Student: The target is a putative pre-16S rRNA nuclease from a Marinimicrobia bacterium.

Target sequence: MGRVLGIDYGDVRVGLALSDELKIISSPFKTVRNEGIDKVVELIKGEVLKNDVDTIVIGVPKSLQGDVTEQTRKVLLFIDKLRNSVDVPVEEVDERFSSVEAVRVVHLKGKKAGHSKDEVNKIAASIILQTYLDSISYERER

Starting nanobody sequence: QVQLQESGGGLVQAGGSLRLSCAASGSSSLIGIMGWYRQAPGKQREFVAISIVAFTLEAGSVKGRFTISRDNAKNTVYLQMNSLEPEDTAVYYCNVNRGMVQYWGQGTQVTVSA

Predicted complex (target, then binder):
């Protein structure tokens, strides 16, 4: 009976999403400023305890060709530090195969669209998380 | 394997309306992420709208005119397109995410005449 925490790790902002206890539906949760990897890791450890999180899911950005970019390296470093700090599994979602890129495009062009940067980061985390939840729901059908 | 069947495209006068549908088959469980994209001739495919169980998001260029909705019992997503403009002319593609895989429909043509 645990929740899954979804993370969109960015240079300036970190978006968070939480699942329900049945691990079916993701919801945007909060956005925090990225004040350094260590502070973000400590914040996530707090959320894991407060929200009974048993799994963490993080989106991993790559180029369309699958190349490791500078942002990819920053996310992988964060994942490594987080894995060494928490007692729950940390799963990766390859962002190339999810709808999160579409949301990021809305953000880049969406100054006229009325979506705040905080809102977009939470939505991205929710898409990452929903992608994971959908993958495990198929296995439960069997 | 998820299979997508799109319908509802066609020719319409500017100011008119169309409703697109996309039915997903091959999964007995809820498909949590379904969306619409479009591609006009000579342009890259662009995002139109996405439906997640908890919320929806439409692109700014269509917000207020297009509305995405879903019927979870049928794993079907809809795009209600109102106040259509010639700039909305494109092939519209349904997209779903399932098991960390994206599935795409074959597309349905929407043509808006002046």
């Amino acid at each position: 009976m645990g929740r899954v925490l979804g993370i969109d790790y960015g240079d300036v902002r970190v978006g968070l999403a939480l699942s329900d206890e049945l691990k079916i539906i993701s919801s945007p949760f909060k956005t925090v400023r990225n004040e350094g990897i260590d502070k973000v890791v400590e914040l996530i450890k707090g959320e894991v305890l407060k929200n009974d999180v048993d799994t963490i899911v993080i989106g991993v950005p790559k180029s369309l060709q699958g190349d490791v970019t500078e942002q990819t390296r920053k996310v992988l470093l964060f994942i490594d530090k987080l894995r060494n700090s928490v007692d729950v599994p940390v799963e990766e979602v390859d962002e190339r195969f999810s709808s999160v890129e579409a949301v990021r495009v809305v953000h880049l062009k969406g100054k006229k669209a009325g979506h705040s940067k905080d809102e977009v980061n939470k939505i991205a985390a929710s898409i990452i998380l929903q992608t994971y939840l959908d993958s495990i729901s198929y296995e439960r059908e069997r | 394997q998820v299979q997508l069947q799109e319908s509802g495209g066609g020719l319409v006068q500017a100011g008119g309306s169309l409703r697109l549908s996309c039915a997903a088959s091959g999964s007995s469980s809820l498909i949590g992420i379904m969306g619409w994209y479009r591609q006009a001739p000579g342009k890259q495919r662009e995002f139109v709208a996405i439906s997640i169980v908890a919320f929806t998001l439409e692109a700014g260029s269509v917000k207020g005119r297009f509305t995405i909705s879903r019927d979870n019992a049928k794993n079907t997503v809809y795009l209600q397109m109102n106040s259509l403009e010639p700039e909305d002319t494109a092939v519209y593609y349904c997209n779903v995410n399932r098991g960390m895989v994206q599935y795409w429909g074959q597309g349905t043509q929407v043509t808006v005449s002046a």

Tutor: The structures and binding outcomes here are all predictions, with no experimental measurements behind them.

Student: Numbering each chain sequentially, what does Ser28Asp do in the binder's CDR1?

Tutor: It is predicted to be neutral. Ser28 hydrogen-bonds to the target's Glu141, and Asp28 keeps a bond through its backbone, which may explain why an acid is tolerated beside another acid. The starting design remains the running best.

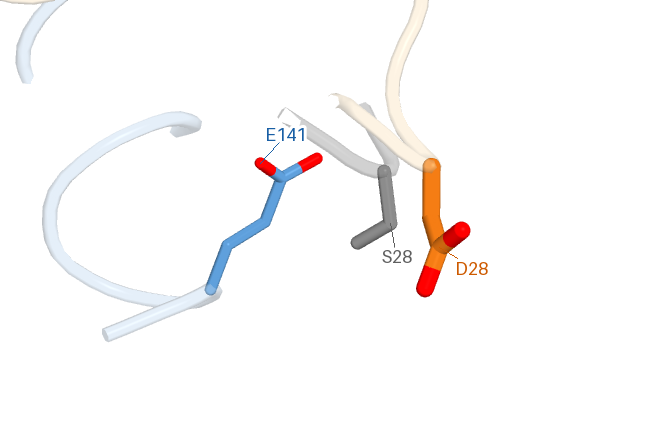
Ser28Asp beside target Glu141, with the old side chain gray, the new one orange and target residues blue. These views use one predicted model apiece and draw its polar contacts as dashes; the description keeps to bonds found in a majority of the models.

Student: What about Phe55Tyr with Ala59Gly, in CDR2?

Tutor: The pair ranks about level and is not kept. Phe55 lies against the target's Pro28, Ile123 and Ser126, while Tyr55 retains only Ile123. Position 59 just grazes target Val106 either way. An aromatic ring reaching Ile123 may be enough here.

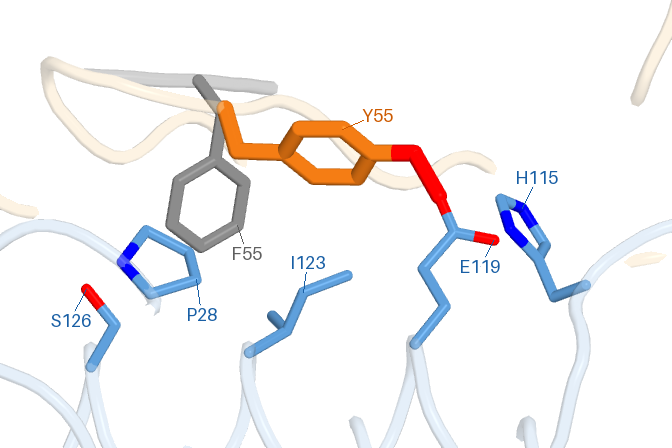
Phe55Tyr with target Pro28, His115, Glu119, Ile123 and Ser126.

Student: And Ile33Asn in CDR1 with Asn97Ser in CDR3?

Tutor: That is a far poorer predicted binder, with no reliable pose. In the running best, Ile33 rests against Gln130 and Thr131 on a target helix, and Asn97 hydrogen-bonds to target Ser99. Making the first polar and shortening the second could undermine both contacts, but their effects cannot be separated.

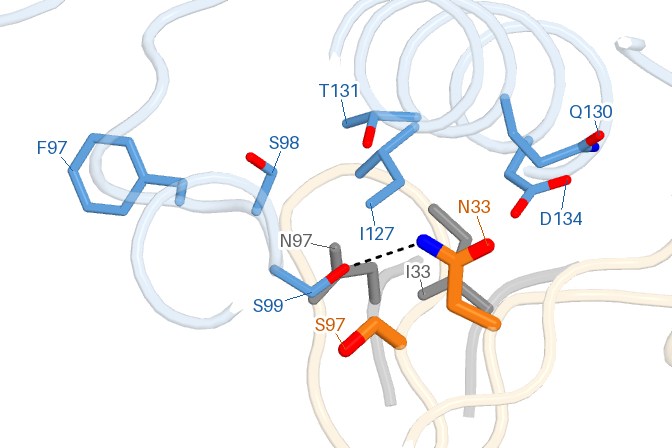
Ile33Asn and Asn97Ser with target Phe97, Ser98, Ser99, Ile127, Gln130, Thr131 and Asp134.

Student: How does Gly32Pro fare in CDR1?

Tutor: It is predicted to be beneficial and becomes the running best. Glycine's backbone hydrogen bond to target Asp134 gives way to a proline ring nestled against Gln130 and Asp134. The binder's CDR3 adjusts too: Arg98 moves its salt bridge from target Glu141 to Asp134, giving up hydrogen bonds to Ser137 and the Asp134 backbone, while Gly99 gains a backbone bond to Asp134. Proline probably adds contact surface and stiffens its loop.

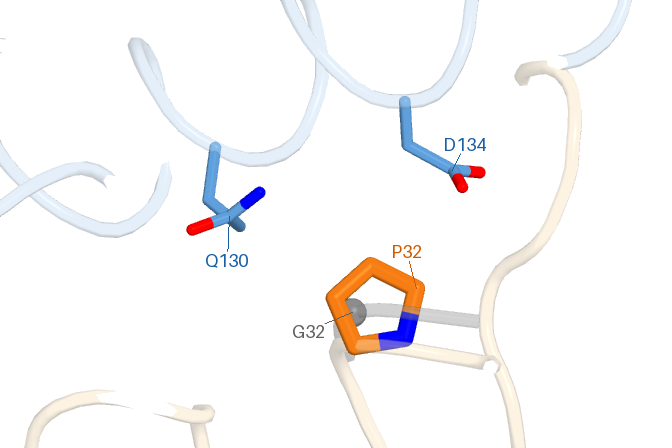
Gly32Pro with target Gln130 and Asp134.

Student: With Pro32 in place, what comes of Ser27Phe, Ile52Pro and Arg98Asn?

Tutor: They rank far lower, and the complex cannot be modelled with confidence. The binder's Ser27 only brushes target Glu141, but Ile52 in CDR2 contacts Ile127 and Gln130, and Arg98 pairs with Asp134 while leaning on Tyr138. Asparagine cannot form that salt bridge, and proline might distort CDR2. Either could contribute.

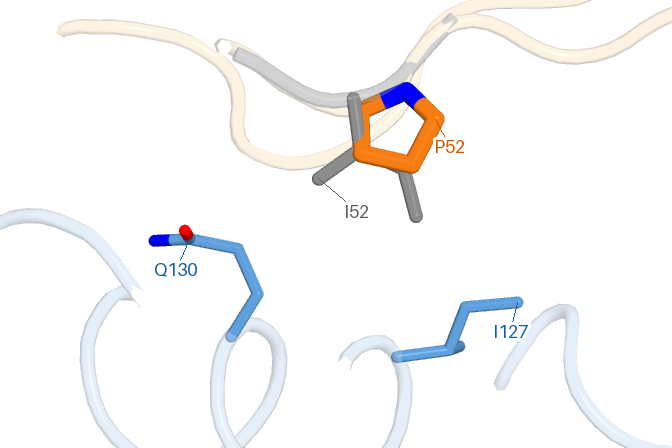
Ile52Pro, laid onto the earlier design's pose, with target Ile127 and Gln130.

Student: What happens with Ile33His, Ile50Thr and Phe55Lys?

Tutor: The combination is predicted to be very harmful, leaving no dependable pose. Three hydrophobic binder residues turn polar or charged: Ile33 beside target Gln130 and Thr131, Ile50 lightly touching Ser99 and Ile127, and Phe55 against Pro28, Ile123 and Ser126. Losing so much nonpolar surface is a plausible cause.

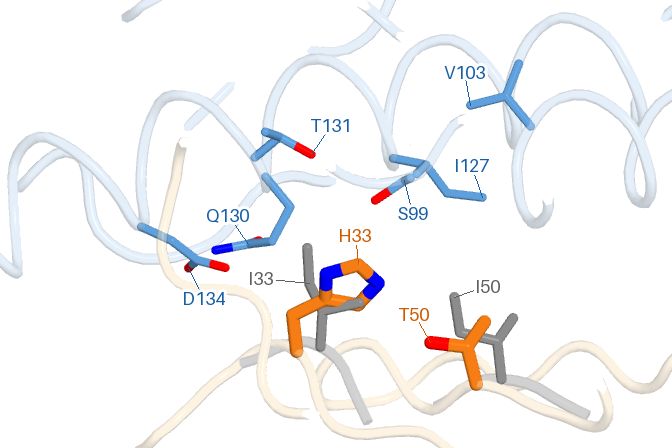
Ile33His and Ile50Thr with target Ser99, Val103, Ile127, Gln130, Thr131 and Asp134.

Student: Does Leu30Arg in CDR1 change anything?

Tutor: It is predicted to be harmless, with no gain to carry forward. Leu30 skims the target's Asp134, and Arg30 skims Ile24 instead, forming no salt bridge. The position seems too peripheral for its charge to matter much.

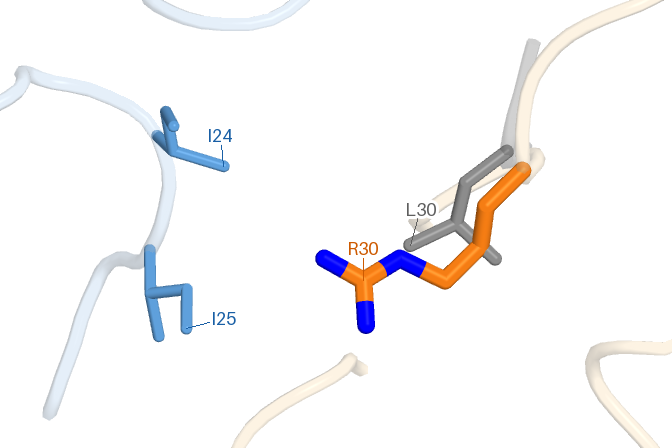
Leu30Arg with target Ile24 and Ile25.

Student: And Ser29Arg together with Phe55Tyr?

Tutor: The rank hardly moves, so the running best stands. Ser29's hydrogen bond to target Glu141 becomes a salt bridge, and Arg29 also lies along Ser137 and Tyr138. However, the binder's Arg98 loses Tyr138, and Tyr55 keeps Pro28 and Ile123 but not Ser126. Gains and losses may cancel.

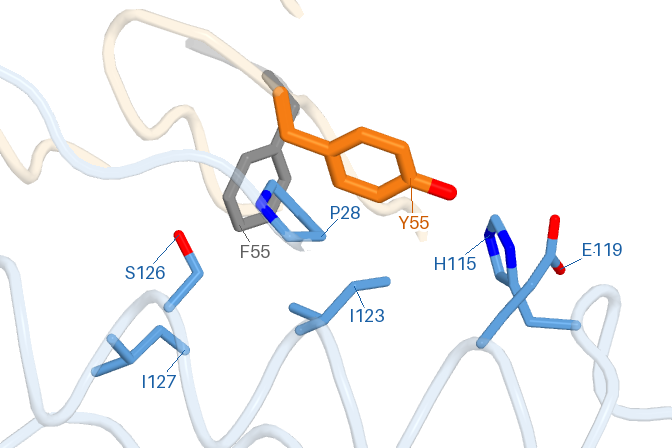
Phe55Tyr with target Pro28, His115, Glu119, Ile123, Ser126 and Ile127.

Student: How about Glu58Asp in CDR2 with Tyr103Trp in CDR3?

Tutor: These are predicted to be neutral and are left behind. Glu58 has no consistent target contact, and Asp58 only grazes His115. Either ring at binder position 103 merely brushes target Tyr138. Conservative replacements at the margins apparently change little.

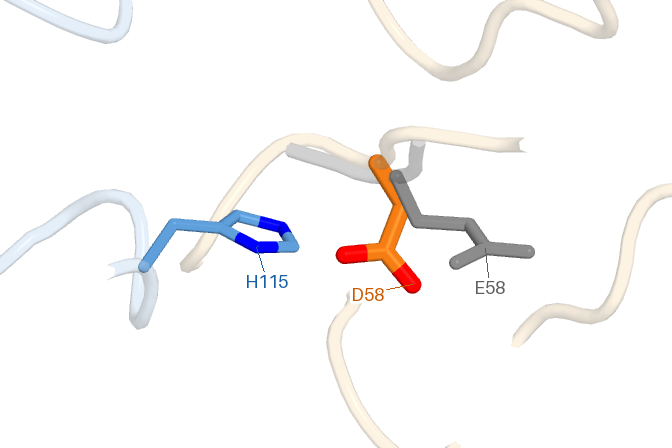
Glu58Asp with target His115.

Student: What do Ile52Glu, Ala54Leu and Arg98Lys give?

Tutor: A design far inferior by the score, with no trustworthy pose. Glu52 brings a charge to where the binder meets target Ile127, and Leu54 adds bulk where alanine lightly touches Ile25, Ser26 and Ser27. Lys98 stays positive but may not reproduce arginine's contacts with Asp134 and Tyr138. The trial does not show which matters most.

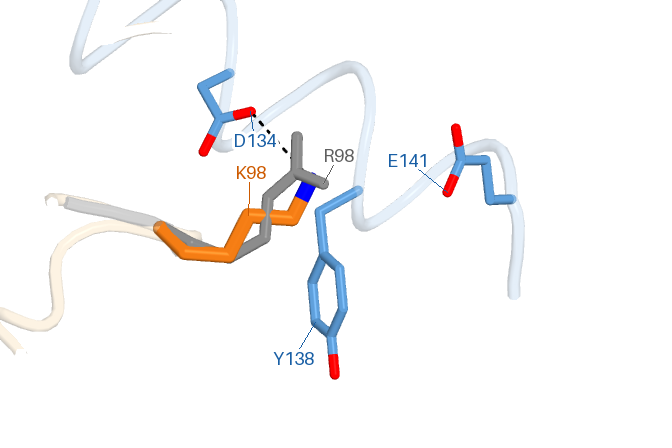
Arg98Lys with target Asp134, Tyr138 and Glu141.

Student: What about Leu57Val alone, in CDR2?

Tutor: It ranks about the same, and leucine stays. Leu57 reaches the target's Val103, His115 and Ile123, whereas the shorter valine keeps only Ile123. A smaller hydrophobic side chain seems sufficient, though the contacts do not explain why the loss costs so little.

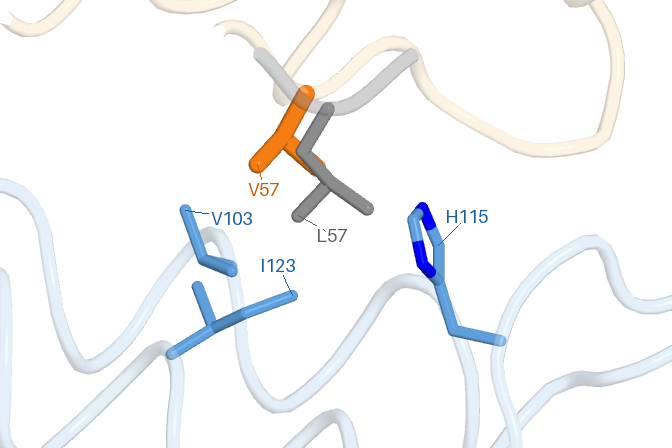
Leu57Val with target Val103, His115 and Ile123.

Student: And Ile33His, Arg98His and Gly99Lys?

Tutor: Together they are predicted to be strongly deleterious, and no convincing pose emerges. All three binder positions face one target helix: Ile33 at Gln130 and Thr131, Arg98 at Asp134 and Tyr138, and Gly99 at Asp134. Histidine is shorter than arginine and mostly uncharged, so it probably cannot sustain the salt bridge, while lysine may crowd the spot glycine occupies.

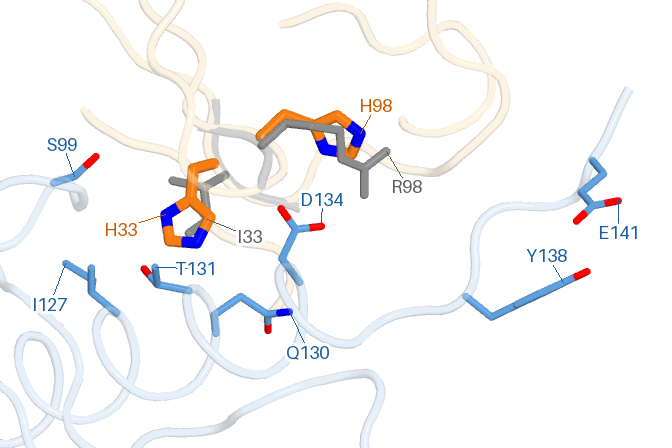
Ile33His and Arg98His with target Ser99, Ile127, Gln130, Thr131, Asp134, Tyr138 and Glu141.

Student: How do Ile52Asp and Leu57Asn fare?

Tutor: They rank far lower, and the binder's placement is uncertain. Ile52 contacts target Ile127 and Gln130, and Leu57 contacts Val103, His115 and Ile123. A charge at the first site and a polar amide at the second may be costly to bury against this largely nonpolar surface, though neither is tested alone.

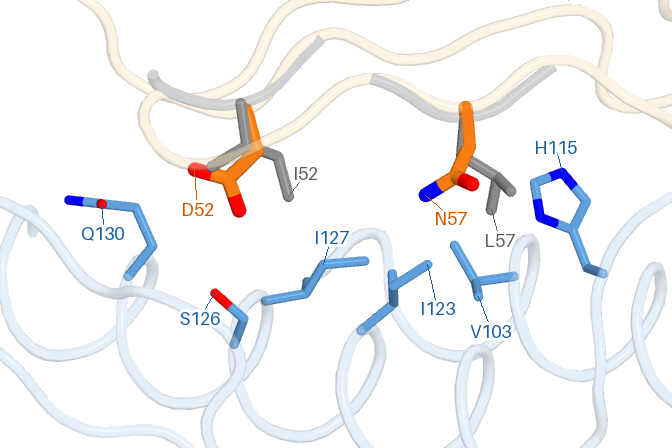
Leu57Asn and Ile52Asp, laid onto the earlier design's pose, with target Val103, His115, Ile123, Ser126, Ile127 and Gln130.

Student: What is the result of Glu58Tyr, Asn97Gln and Met100Phe?

Tutor: This is a better predicted binder, and all three enter the running best. The binder's Asn97 bonds to the backbone of target Phe97; the longer Gln97 instead hydrogen-bonds to Ser99 and Thr131 and touches Ser98. Phe100 keeps methionine's contacts with target Thr131 and Ser135 and trades Val93 for the aromatic Phe97. Tyr58 gains a backbone hydrogen bond to target His115, while framework Tyr37 loses Ala102. A closer CDR3 fit is a reasonable inference, but the credit belongs to the set.

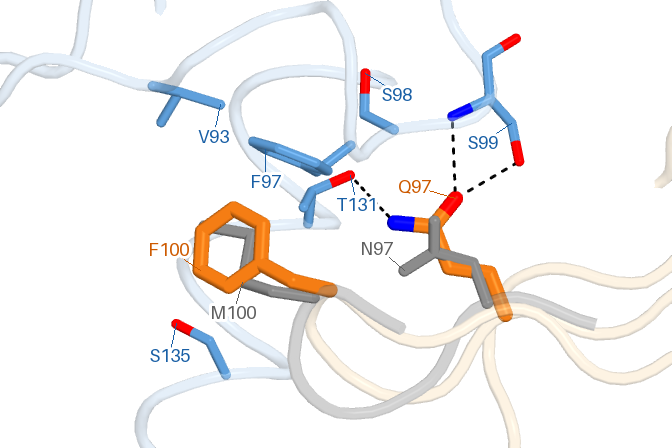
Asn97Gln and Met100Phe with target Val93, Phe97, Ser98, Ser99, Thr131 and Ser135.

Student: On that design, what do Ile52Asn and Gln102Glu do?

Tutor: The pair is superior by the score and becomes the running best. In CDR3, Gln102 only skims target Ser98 and Ser99, whereas Glu102 lies against Phe97 and Ser98 and hydrogen-bonds to Ser98's side chain and backbone. A carboxylate is a good acceptor for such bonds. The binder's Tyr37 also engages target Ser98, and Ile50 settles against Ser99, although Gln97 loses some contacts there and Leu57 leaves Ile123. Asn52 gives up Ile127 and only brushes Ser26 and Gln130, so position 52 need not be hydrophobic. The gain may come from around Ser98, but neither replacement is isolated.

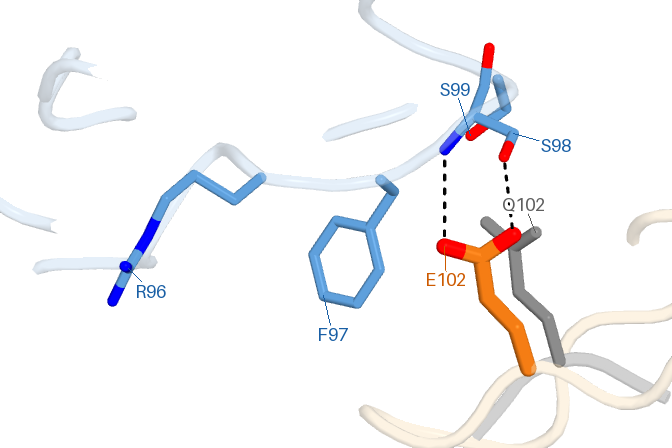
Gln102Glu with target Arg96, Phe97, Ser98 and Ser99.

Student: What about Arg98His with Gly99Tyr?

Tutor: That ranks much lower. His98 makes no lasting target contact, so the salt bridge to Asp134 disappears. Tyr99 lies against target Asp134 and Tyr138 but lacks glycine's backbone hydrogen bond. Covering the same residues with a ring apparently does not make up for those polar interactions.

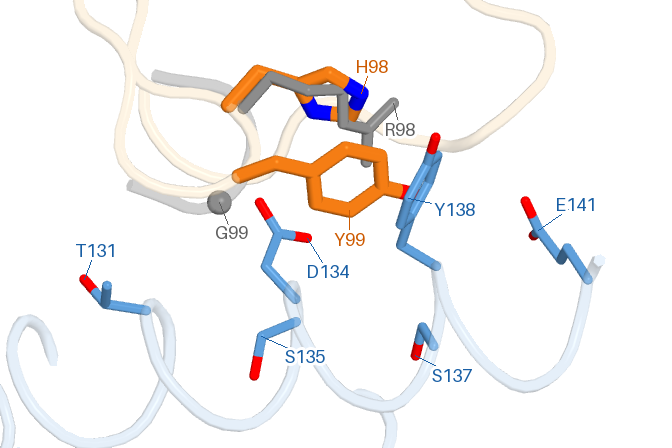
Gly99Tyr and Arg98His with target Thr131, Asp134, Ser135, Ser137, Tyr138 and Glu141.

Student: And Ile50Gly, Leu57Lys and Arg98Phe?

Tutor: They are predicted to be severely harmful, with no credible pose. Glycine removes the side chain resting on target Ser99, lysine brings a charge to Val103, Val106 and His115, and phenylalanine cannot pair with Asp134. Any of these could contribute.

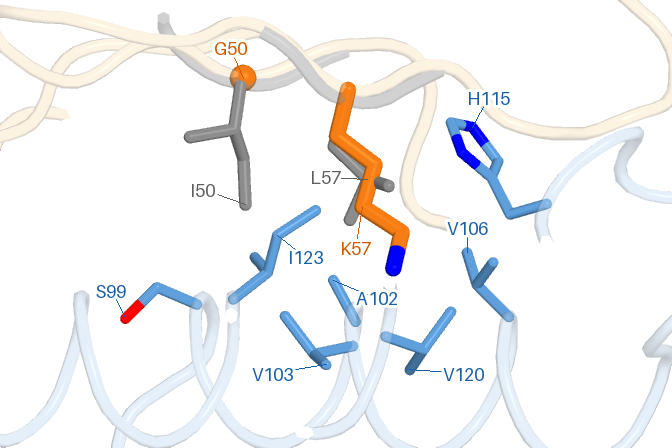
Leu57Lys and Ile50Gly, laid onto the earlier design's pose, with target Ser99, Ala102, Val103, Val106, His115, Val120 and Ile123.

Student: Which design is best overall?

Tutor: The one carrying Gly32Pro, Ile52Asn, Glu58Tyr, Asn97Gln, Met100Phe and Gln102Glu. It ranks far higher than the start, and its interface is predicted with confidence.

Its sequence is: QVQLQESGGGLVQAGGSLRLSCAASGSSSLIPIMGWYRQAPGKQREFVAISNVAFTLYAGSVKGRFTISRDNAKNTVYLQMNSLEPEDTAVYYCNVQRGFVEYWGQGTQVTVSA

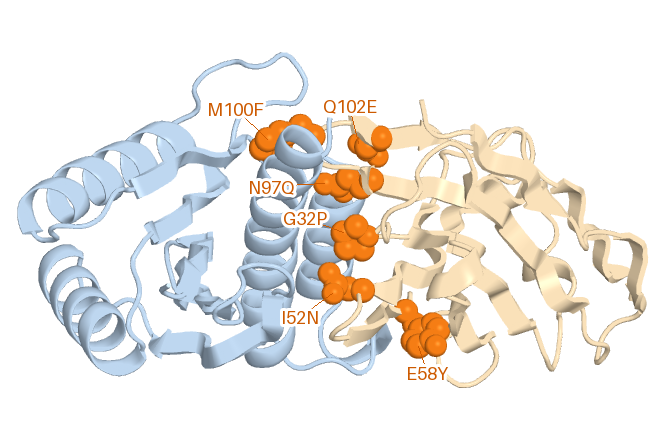
The whole final complex, with the target pale blue, the binder pale orange and side chains that differ from the start as orange spheres.

Student: So what does this target want from a binder?

Tutor: Along the target helix from Gln130 to Tyr138, the predictions favor binder Pro32, the only improvement isolated, beside a hydrophobic Ile33, with Arg98 and Gly99 engaging Asp134. Around target Phe97, Ser98 and Ser99, they favor an aromatic Phe100 and the hydrogen-bonding Gln97 and Glu102, supported by Tyr37 and Ile50. The target's nonpolar patches are matched by binder Phe47 and an aliphatic residue at 57 near Val106, and by an aromatic at 55 near Pro28 and Ile123. Binder positions 28 to 30 tolerate the charges tried, without benefit.

The predictions argue against replacing Arg98, Ile33 or Ile50, enlarging Gly99, putting lysine at 55 or a polar residue at 57, and putting an acid or proline at 52, where neutral asparagine is accepted. Each of these warnings comes from combined replacements, so it is less certain for any one position.